An antibody against an arabinanase domain

The starting design is an antibody Fv that sits across a set of strands on its target, an extracellular endo-alpha-(1->5)-L-arabinanase C-terminal domain-containing protein from Flavobacteriaceae. All structures and binding effects here come from a prediction model, with nothing measured in a laboratory.

The target: MKKFTFVCIFLGFASQAFAQLDEKQLAGSWNYIVETEQGPMTGILNFVSTEDGLSGKVTSDDGQSWVMDALEIIENNSLNFVITPQGETFKTNLIFKGKTFTGTSGPSYAPYKVSGVKARIIK

The starting design: VH: QVQLVQSGAEVKKPGSSVKVSCKASGGWFDTFGVGWVRQAPGQGLEWMGVIFPFVGVTDYPQRFQGRVTITADESTATAYMELRSLRSDDTAVYYCARTDLDTDGPSGYEYWGQGTLVTVSS VL: DIQMTQSPSSLSASVGDRVTITCRASDMNKFSKNWYQHKPGEAPKLLIYSASNLHTGVPSRFSGSGSGTDFTLTINNLQPEDFATYYCQQYHNLRVSFGGGTKVEIK

Co-folded model of the target and the binder:
């Protein structure tokens, strides 16, 4: 039982390109960098796994925050969500690899490169 | 523990370039970045830029944009800072330092290399 | 380019004194405020991060405080090994700026 569960979890989490993200591995805090024309902007992604599924929030280091809408885990260790900073729709696609992610976020006419890393647990 | 060991002192002529290395021990750059800071004689600390090798992000202050390049080599766990078109006022001690993205922990430059003196003289 | 204004630029004090160094941002912001100690011939050392948190291994006689625009570093019971130059630092969106420094001379 533990061996089968471990193998299934391992294949689902750490296996090749077709492994899907596990909500438990996503849960917690991730630090992000968004590359804009005005320079990098940093902040935190927070994911919470509940019985209703995965939810999340984006918090900028400026102190603004946005709830992730349309949050969806998709194939190839990816996820999508939408935020609406200052009323503008930012479509976000992130591709995870271990402790890191890369992707894009922003309006369709000017998506920004985004990248990040799982936060250290210091508490 | 984390140690950052820098290359040795250099004497350079105006118009040339210098490339200072910073080797990390006690772990590769799996979650942290390397920043560069210099101090000219009689002056304060001056930030020159940062690299986060694991995600390929660099950033520089405007005054160094175009003159400085910060790179990293995963295979040797080494970061580099190259400063081009050297002038006499680039004479300084150059430091590398480790920083993390983690906003819940130390947000500054936590561990520093020993410093590298670069002297630019005609 | 908003710089942090650090004062005083230098001070002299005796062993056992309490000293206070001030750093001021030009407007209210939520940027991280850090403090460093720098001695001649040595690398800078992180003392305080996020305004008030002591970095590992820093003696408890050092403390940081402040909010809004004014931030302070306080050294209680000044010791001979505390003579150094102290820098405040502002950190935001990967960008760093340092205050001008405060040289603390032990009488």
């Amino acid at each position: 039982m533990k061996k089968f569960t471990f193998v299934c979890i391992f294949l689902g989490f750490a296996s090749q390109a077709f492994a899907q993200l596990d909500e438990k591995q996503l849960a917690g805090s991730w630090n992000y960098i968004v590359e804009t024309e005005q320079g990098p902007m940093t902040g935190i992604l927070n994911f919470v796994s509940t019985e209703d599924g995965l939810s999340g929030k984006v918090t900028s280091d400026d102190g603004q925050s946005w709830v992730m809408d349309a949050l969806e885990i998709i194939e190839n260790n990816s996820l999508n969500f939408v935020i609406t900073p200052q009323g503008e729709t930012f479509k976000t696609n992130l591709i995870f690899k271990g402790k890191t992610f890369t992707g894009t976020s922003g309006p369709s006419y000017a998506p920004y490169k985004v990248s990040g890393v799982k936060a250290r647990i210091i508490k | 523990q984390v140690q950052l060991v820098q290359s040795g002192a250099e004497v350079k002529k105006p118009g040339s370039s210098v490339k200072v290395s910073c080797k990390a021990s006690g772990g590769w750059f799996d979650t942290f970045g390397v920043g560069w800071v210099r101090q000219a004689p009689g002056q304060g600390l001056e930030w020159m830029g940062v690299i986060f090798p694991f995600v390929g992000v660099t950033d520089y202050p405007q005054r160094f944009q175009g003159r400085v390049t910060i790179t990293a080599d995963e295979s040797t766990a080494t970061a580099y800072m190259e400063l081009r078109s050297l002038r006499s006022d680039d004479t300084a001690v150059y430091y590398c330092a480790r920083t993390d993205l983690d906003t819940d922990g130390p947000s500054g430059y936590e561990y520093w290399g020993q410093g590298t003196l670069v002297t630019v003289s005609s | 380019d908003i710089q942090m204004t650090q004062s005083p630029s230098s001070l002299s004090a005796s062993v056992g004194d309490r000293v206070t160094i001030t750093c001021r941002a030009s407007d209210m912001n939520k940027f991280s405020k850090n403090w460093y100690q720098h001695k001649p011939g040595e690398a800078p050392k992180l003392l305080i991060y996020s305004a008030s948190n002591l970095h590992t291994g820093v003696p408890s006689r050092f403390s940081g405080s402040g909010s809004g625009t004014d931030f302070t570093l306080t050294i209680n019971n000044l010791q001979p090994e505390d003579f150094a130059t102290y820098y405040c630092q502002q950190y935001h969106n990967l960008r760093v700026s340092f205050g001008g420094g405060t040289k603390v001379e032990i009488k």

Numbering runs sequentially along each chain. I call binder residues heavy or light; unlabelled residues belong to the target. In CDR-H3, heavy L101 rests on N31, I33 and V117, and heavy D100 forms a salt bridge with R120. CDR-H2 covers I33, P40, T100 and S115, CDR-H1 reaches K99, and CDR-L3 lies along P40 to T42. Each candidate is built on, and compared with, the best design so far, which I call the template.

1. We begin with light N93A. This CDR-L3 asparagine lies against P40 and M41 and hydrogen bonds to both the backbone and side chain of T42. The change appears severely detrimental to predicted binding, and the template stays. The model cannot place the candidate reliably. Alanine has no amide and little surface, so it probably gives up a polar anchor together with the packing around it.

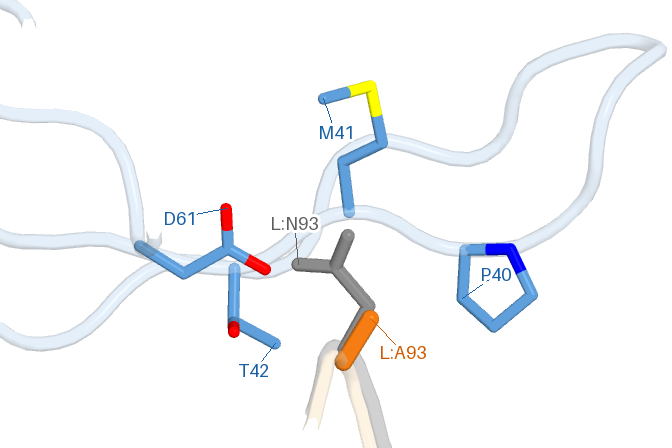
Light N93A beside P40, M41, T42 and D61, with the old side chain gray, the new one orange and target residues blue. These views use one predicted model apiece and draw its polar contacts as dashes; only those that persist from model to model count as bonds in the text.

2. Next come heavy D104K and light K30R/N93V. Heavy D104 grazes I122, light K30 has no lasting contact, and light N93 holds T42. Under these changes, the predicted interface becomes far weaker, so we drop them. No trustworthy pose emerges. Valine cannot replace the asparagine's hydrogen bonds either, which may be explanation enough, although the other changes could contribute.

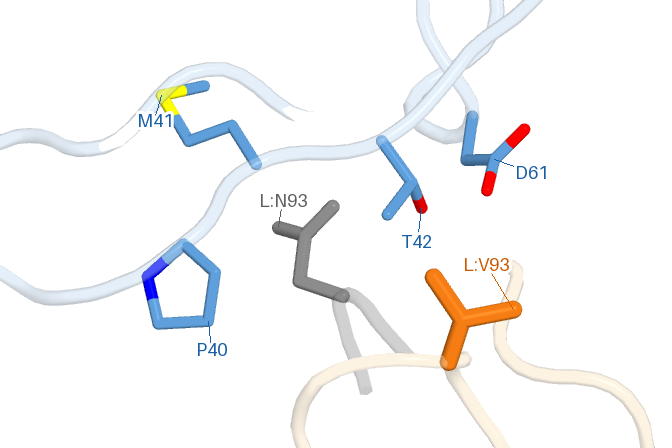
Light N93V laid onto the template's pose, near P40, M41, T42 and D61.

3. Now take heavy D59S/D102V with light L94F. Heavy D59 leans on P40, heavy D102 brushes N31, A119, R120 and I122, and light L94 nestles against I33, P40 and T42. Put simply, this set is predicted to make the binder stick much less tightly, and we leave it. The antibody sits differently: light F94 covers N31 to I33, G116 and V117, heavy S59 only skims I33, and heavy V102 makes no stable contact. The ring may be too large for the leucine's place, but it is not tested alone.

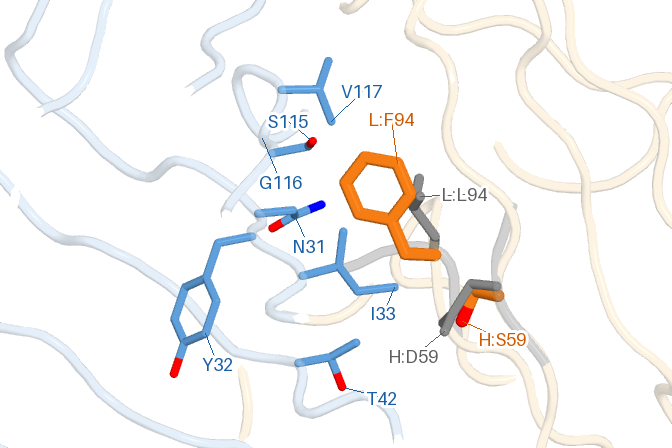
Light L94F and heavy D59S near N31, I33, T42 and V117, with the old binder laid onto the new pose.

4. Here we try heavy V57M/G105D. Heavy V57 in CDR-H2 rests on I33, while heavy G105 in CDR-H3 just reaches I122. Computed binding after these changes is far weaker, and the template stands. There is no dependable pose to inspect. Methionine might crowd the strands, or aspartate might restrict a loop that needs glycine's freedom; we cannot separate the two.

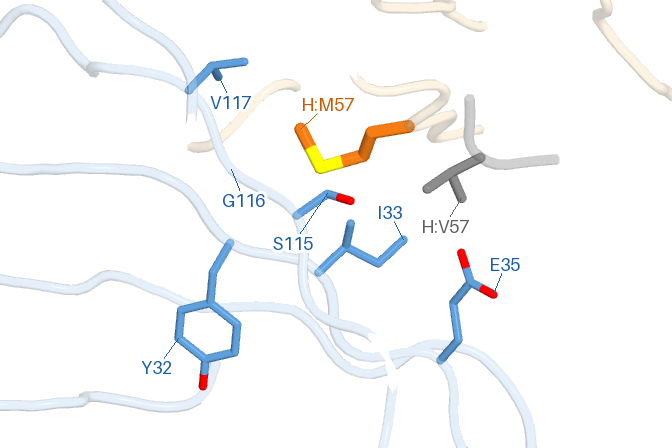
Heavy V57M near I33, E35, S115 and V117.

5. This candidate carries heavy G56Y/D102N. Heavy G56 is marginally in touch with K113, and heavy D102 skirts N31 and the loop around R120. These changes have a roughly neutral influence on predicted binding and are not kept. The tyrosine still only grazes K113, and the asparagine brushes N31 and R120. Neither gains a real grip, which suggests that the charge at heavy 102 contributes little.

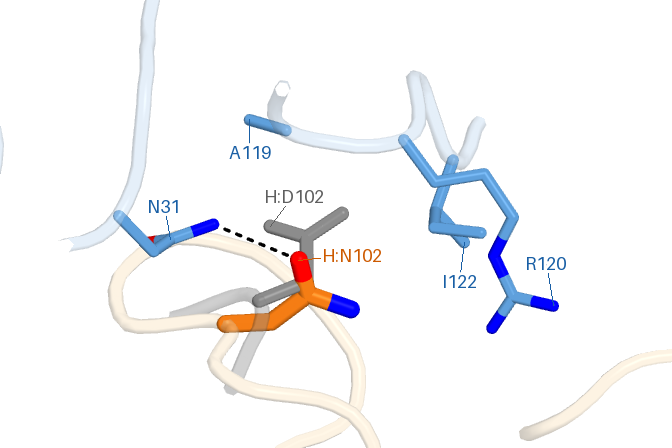
Heavy D102N near N31, A119, R120 and I122.

6. Now consider heavy D102G alone, removing the side chain that skirts N31 and R120. It appears beneficial to predicted binding, and this candidate becomes the template. The glycine retains only a faint touch on N31, so its own contacts do not explain the gain. Perhaps less bulk and a freer backbone let CDR-H3 settle; in this template, the backbone of neighbouring heavy L101 hydrogen bonds to N31.

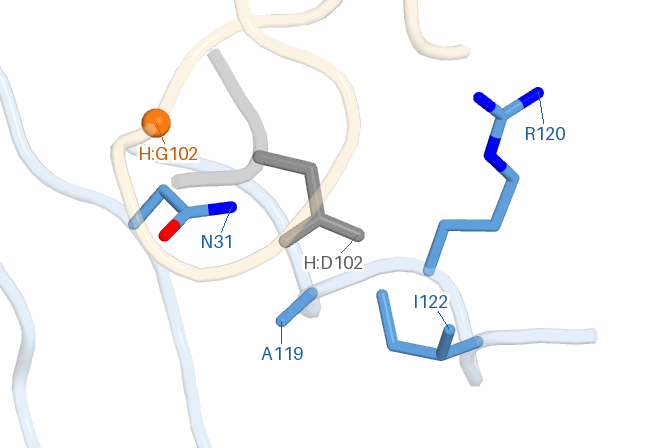
Heavy D102G near N31, A119, R120 and I122.

7. We move to heavy T31V/F54W/G102F. Heavy T31 meets V117, heavy F54 lies over T100 and V117, and heavy G102 is just within reach of N31. Under this trio, the modelled interface becomes weaker, so the template stays. The valine keeps V117, the tryptophan covers T100, S115 and G116, and the phenylalanine presses on N31, A119 and R120. Heavy V57 also picks up P40, and light H92 bonds to D62. Added contact thus fails to help, possibly because the rings cost CDR-H2 its fit or CDR-H3 its flexibility.

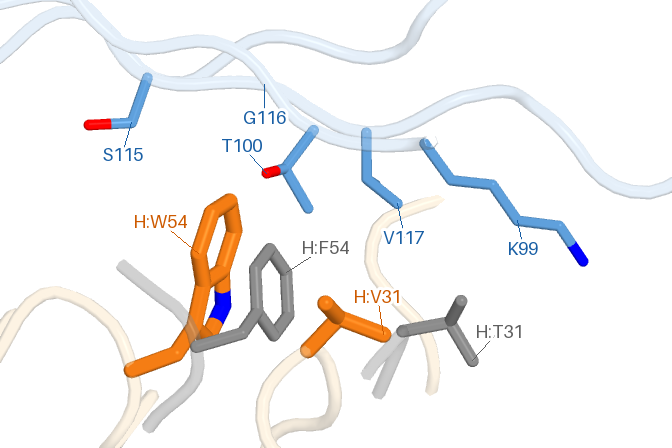
Heavy F54W/T31V near K99, T100, S115, G116 and V117.

8. Next are heavy V55R/L101V and light N93I/R95M. Heavy V55 sits on S115, heavy L101 on N31, I33 and V117, and light N93 on P40 to T42; light R95 skims G39 and P40. Put simply, we expect this binder to stick far less tightly, and we discard it. The model finds no convincing placement. Losing the asparagine is again a likely cause, and shortening the central leucine or putting a long, charged arginine against S115 may add to the damage.

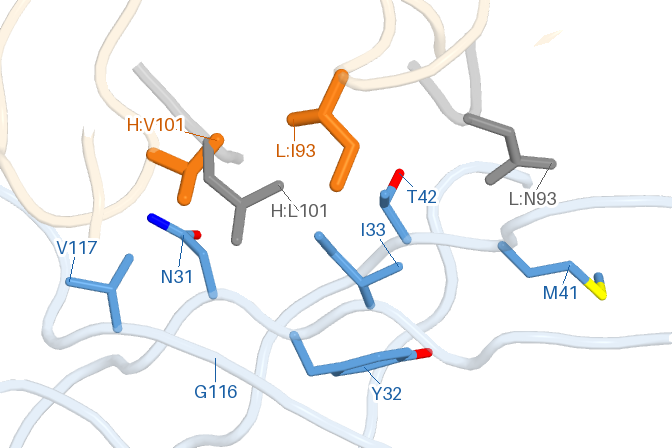
Heavy L101V and light N93I laid onto the template's pose, near N31, I33, M41, T42 and V117.

9. Now we pair heavy L101F with light R95Q. The leucine occupies the N31, I33 and V117 patch, while the arginine skims G39 and P40. Predicted binding after these changes is stronger, and both enter the template. The pose shifts. Heavy F101 covers the same patch and forms a backbone-to-backbone hydrogen bond with R120, while light Q95 has no persistent contact. Heavy G102 now bonds to N31 through its backbone, heavy D100 lies against R120, and heavy V57 reaches P40. These gains seem to outweigh losing heavy E110's salt bridge to R120 and light N93's bond to the T42 side chain. The ring plausibly fills the largely hydrophobic patch better, though the credit belongs to the pair.

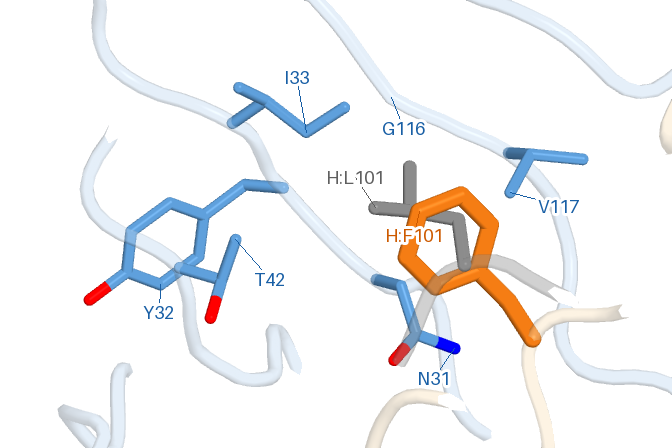
Heavy L101F near N31, I33, T42 and V117.

10. We turn to heavy T31L, at the CDR-H1 threonine that meets V117. This change disfavors binding in the model and is not kept. The leucine touches K99 as well as V117. Elsewhere, light Y91 gains T42 and light H92 gains D61, but heavy V57 lets go of E35 and P40. The contacts give no clear explanation; trading a small polar side chain for a hydrophobic one here may unsettle how the heavy chain sits.

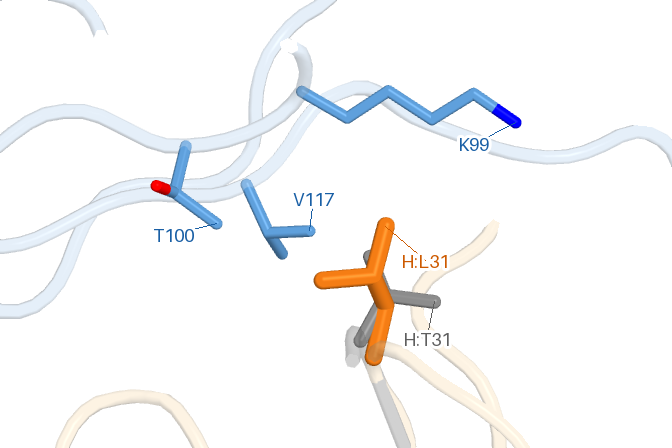
Heavy T31L near K99, T100 and V117.

11. This candidate combines heavy F54L/P106L with light S32N. Heavy F54 lies on T100 and V117, heavy P106 grazes N31, and light S32 makes no regular contact. The combination appears beneficial to computed binding and becomes our template. Heavy L54 keeps T100, now joined there by heavy V55, while the other new side chains stay clear of the target. Heavy V57 loses E35, and light K30 loses T59 and D61. A smaller side chain may seat CDR-H2 better, or removing proline may relax CDR-H3, but the contacts do not settle it.

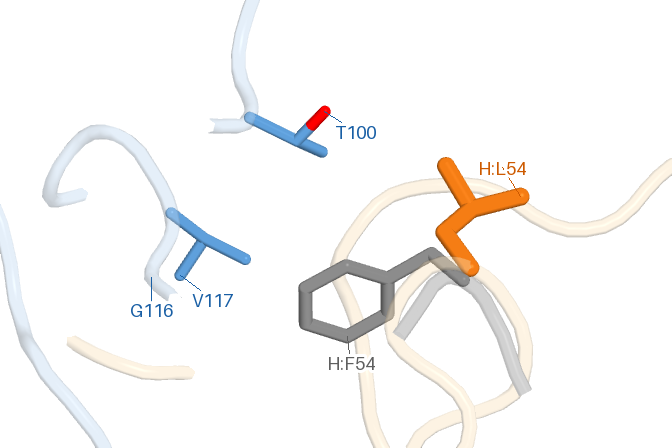
Heavy F54L near T100, G116 and V117.

12. Now take light K30R alone, at a CDR-L1 lysine with no consistent contact in this template. Under this change, the predicted interface is neither appreciably stronger nor weaker, so the template stays. The arginine merely brushes T59. Exchanging one long, positive side chain for another at the rim presumably alters little.

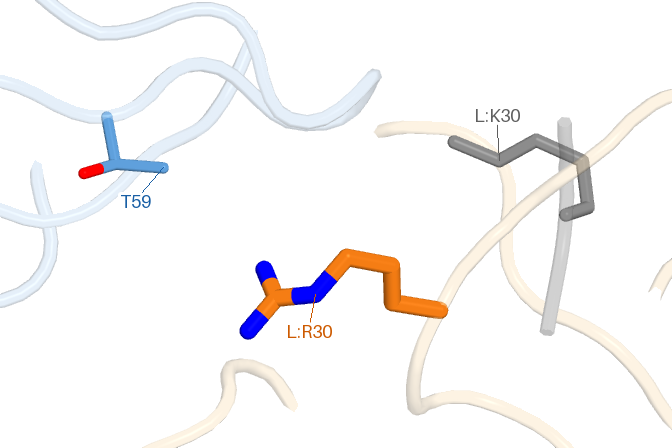
Light K30R near T59, with the old binder laid onto the new pose.

13. Here we have heavy D30N/G33L/D104Q with light K30R. Heavy D30 forms a salt bridge with K99, heavy D104 grazes I44, and neither heavy G33 nor light K30 holds the target. Put simply, these changes are predicted to make the binder stick more tightly, and all join the template. The salt bridge is gone: heavy N30 brushes T100 and V117, heavy L33 skims I33, heavy Q104 still grazes I44, and light R30 stays free. Heavy F52 now settles on I33 and V117, and heavy V57 trades I33 for E35, while heavy T31 leaves V117 and heavy V55 leaves T100. The new leucine may support that repacking. Since light K30R was neutral alone, the heavy changes probably matter more.

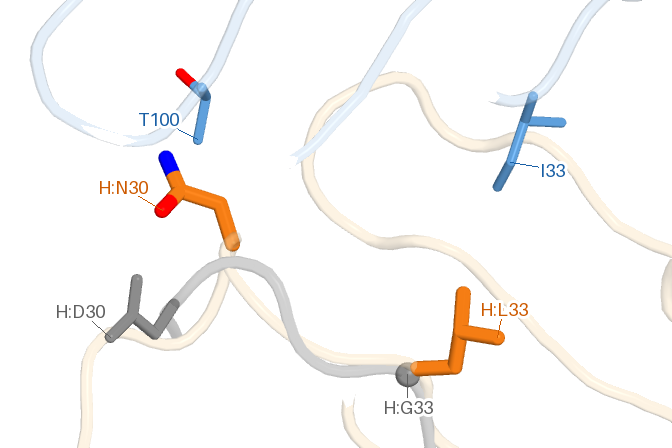
Heavy D30N/G33L near I33 and T100, with the old binder laid onto the new pose.

14. Consider heavy D59E/D100Y/S107A with light L94D. Heavy D59 rests on P40, heavy D100 pairs with R120, heavy S107 meets I122, and light L94 sits against I33, P40 and T42. Modelled binding after these changes is far weaker, and we keep the template. No reliable pose is found. Tyrosine cannot form the salt bridge, and aspartate puts a charge on a largely hydrophobic patch; either could be responsible.

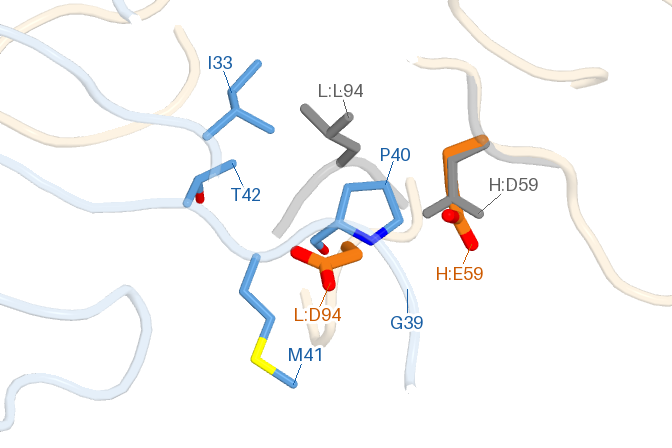
Light L94D and heavy D59E laid onto the template's pose, near I33, P40, M41 and T42.

The best design overall is candidate 13, carrying heavy D30N/G33L/F54L/L101F/D102G/D104Q/P106L and light K30R/S32N/R95Q. Its predicted binding is far better than the start's, and the model is confident in its interface.

Its sequence: VH: QVQLVQSGAEVKKPGSSVKVSCKASGGWFNTFLVGWVRQAPGQGLEWMGVIFPLVGVTDYPQRFQGRVTITADESTATAYMELRSLRSDDTAVYYCARTDFGTQGLSGYEYWGQGTLVTVSS VL: DIQMTQSPSSLSASVGDRVTITCRASDMNRFNKNWYQHKPGEAPKLLIYSASNLHTGVPSRFSGSGSGTDFTLTINNLQPEDFATYYCQQYHNLQVSFGGGTKVEIK

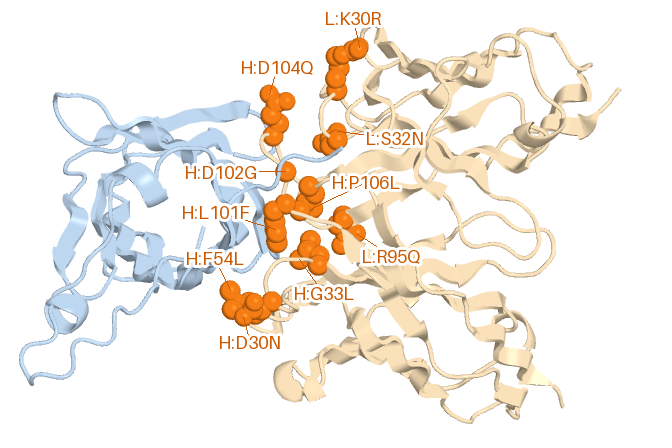
The whole final complex, with the target pale blue, the binder pale orange and side chains that differ from the start as orange spheres.

So what does this target want? The predictions favor a hydrophobic centre over I33 and V117, supplied by the rings of heavy F52 and F101, with light L94 bridging I33, P40 and T42. Moderate aliphatic side chains at heavy 54, 55 and 57 cover T100, S115, E35 and P40, with heavy D59 also resting on P40.

Around that centre, they favor specific polar partners. Light N93 bonds to the T42 backbone and also meets M41 and D61. Glycine at heavy 102 offers its backbone to N31. Acidic heavy D100 and E110 both pair with R120 in the final model, despite positive heavy R98 nearby. Heavy S107 and light Y49 and T56 hold the target's tail at I122 and K123, whereas the K99 salt bridge seems dispensable.

The clearest things to avoid, on these predictions, are replacing light N93 with a nonpolar residue and putting leucine at heavy 31. Evidence from combined changes also cautions against a ring or a charge at light 94, large rings at heavy 54 and 102, and losing the acid at heavy 100.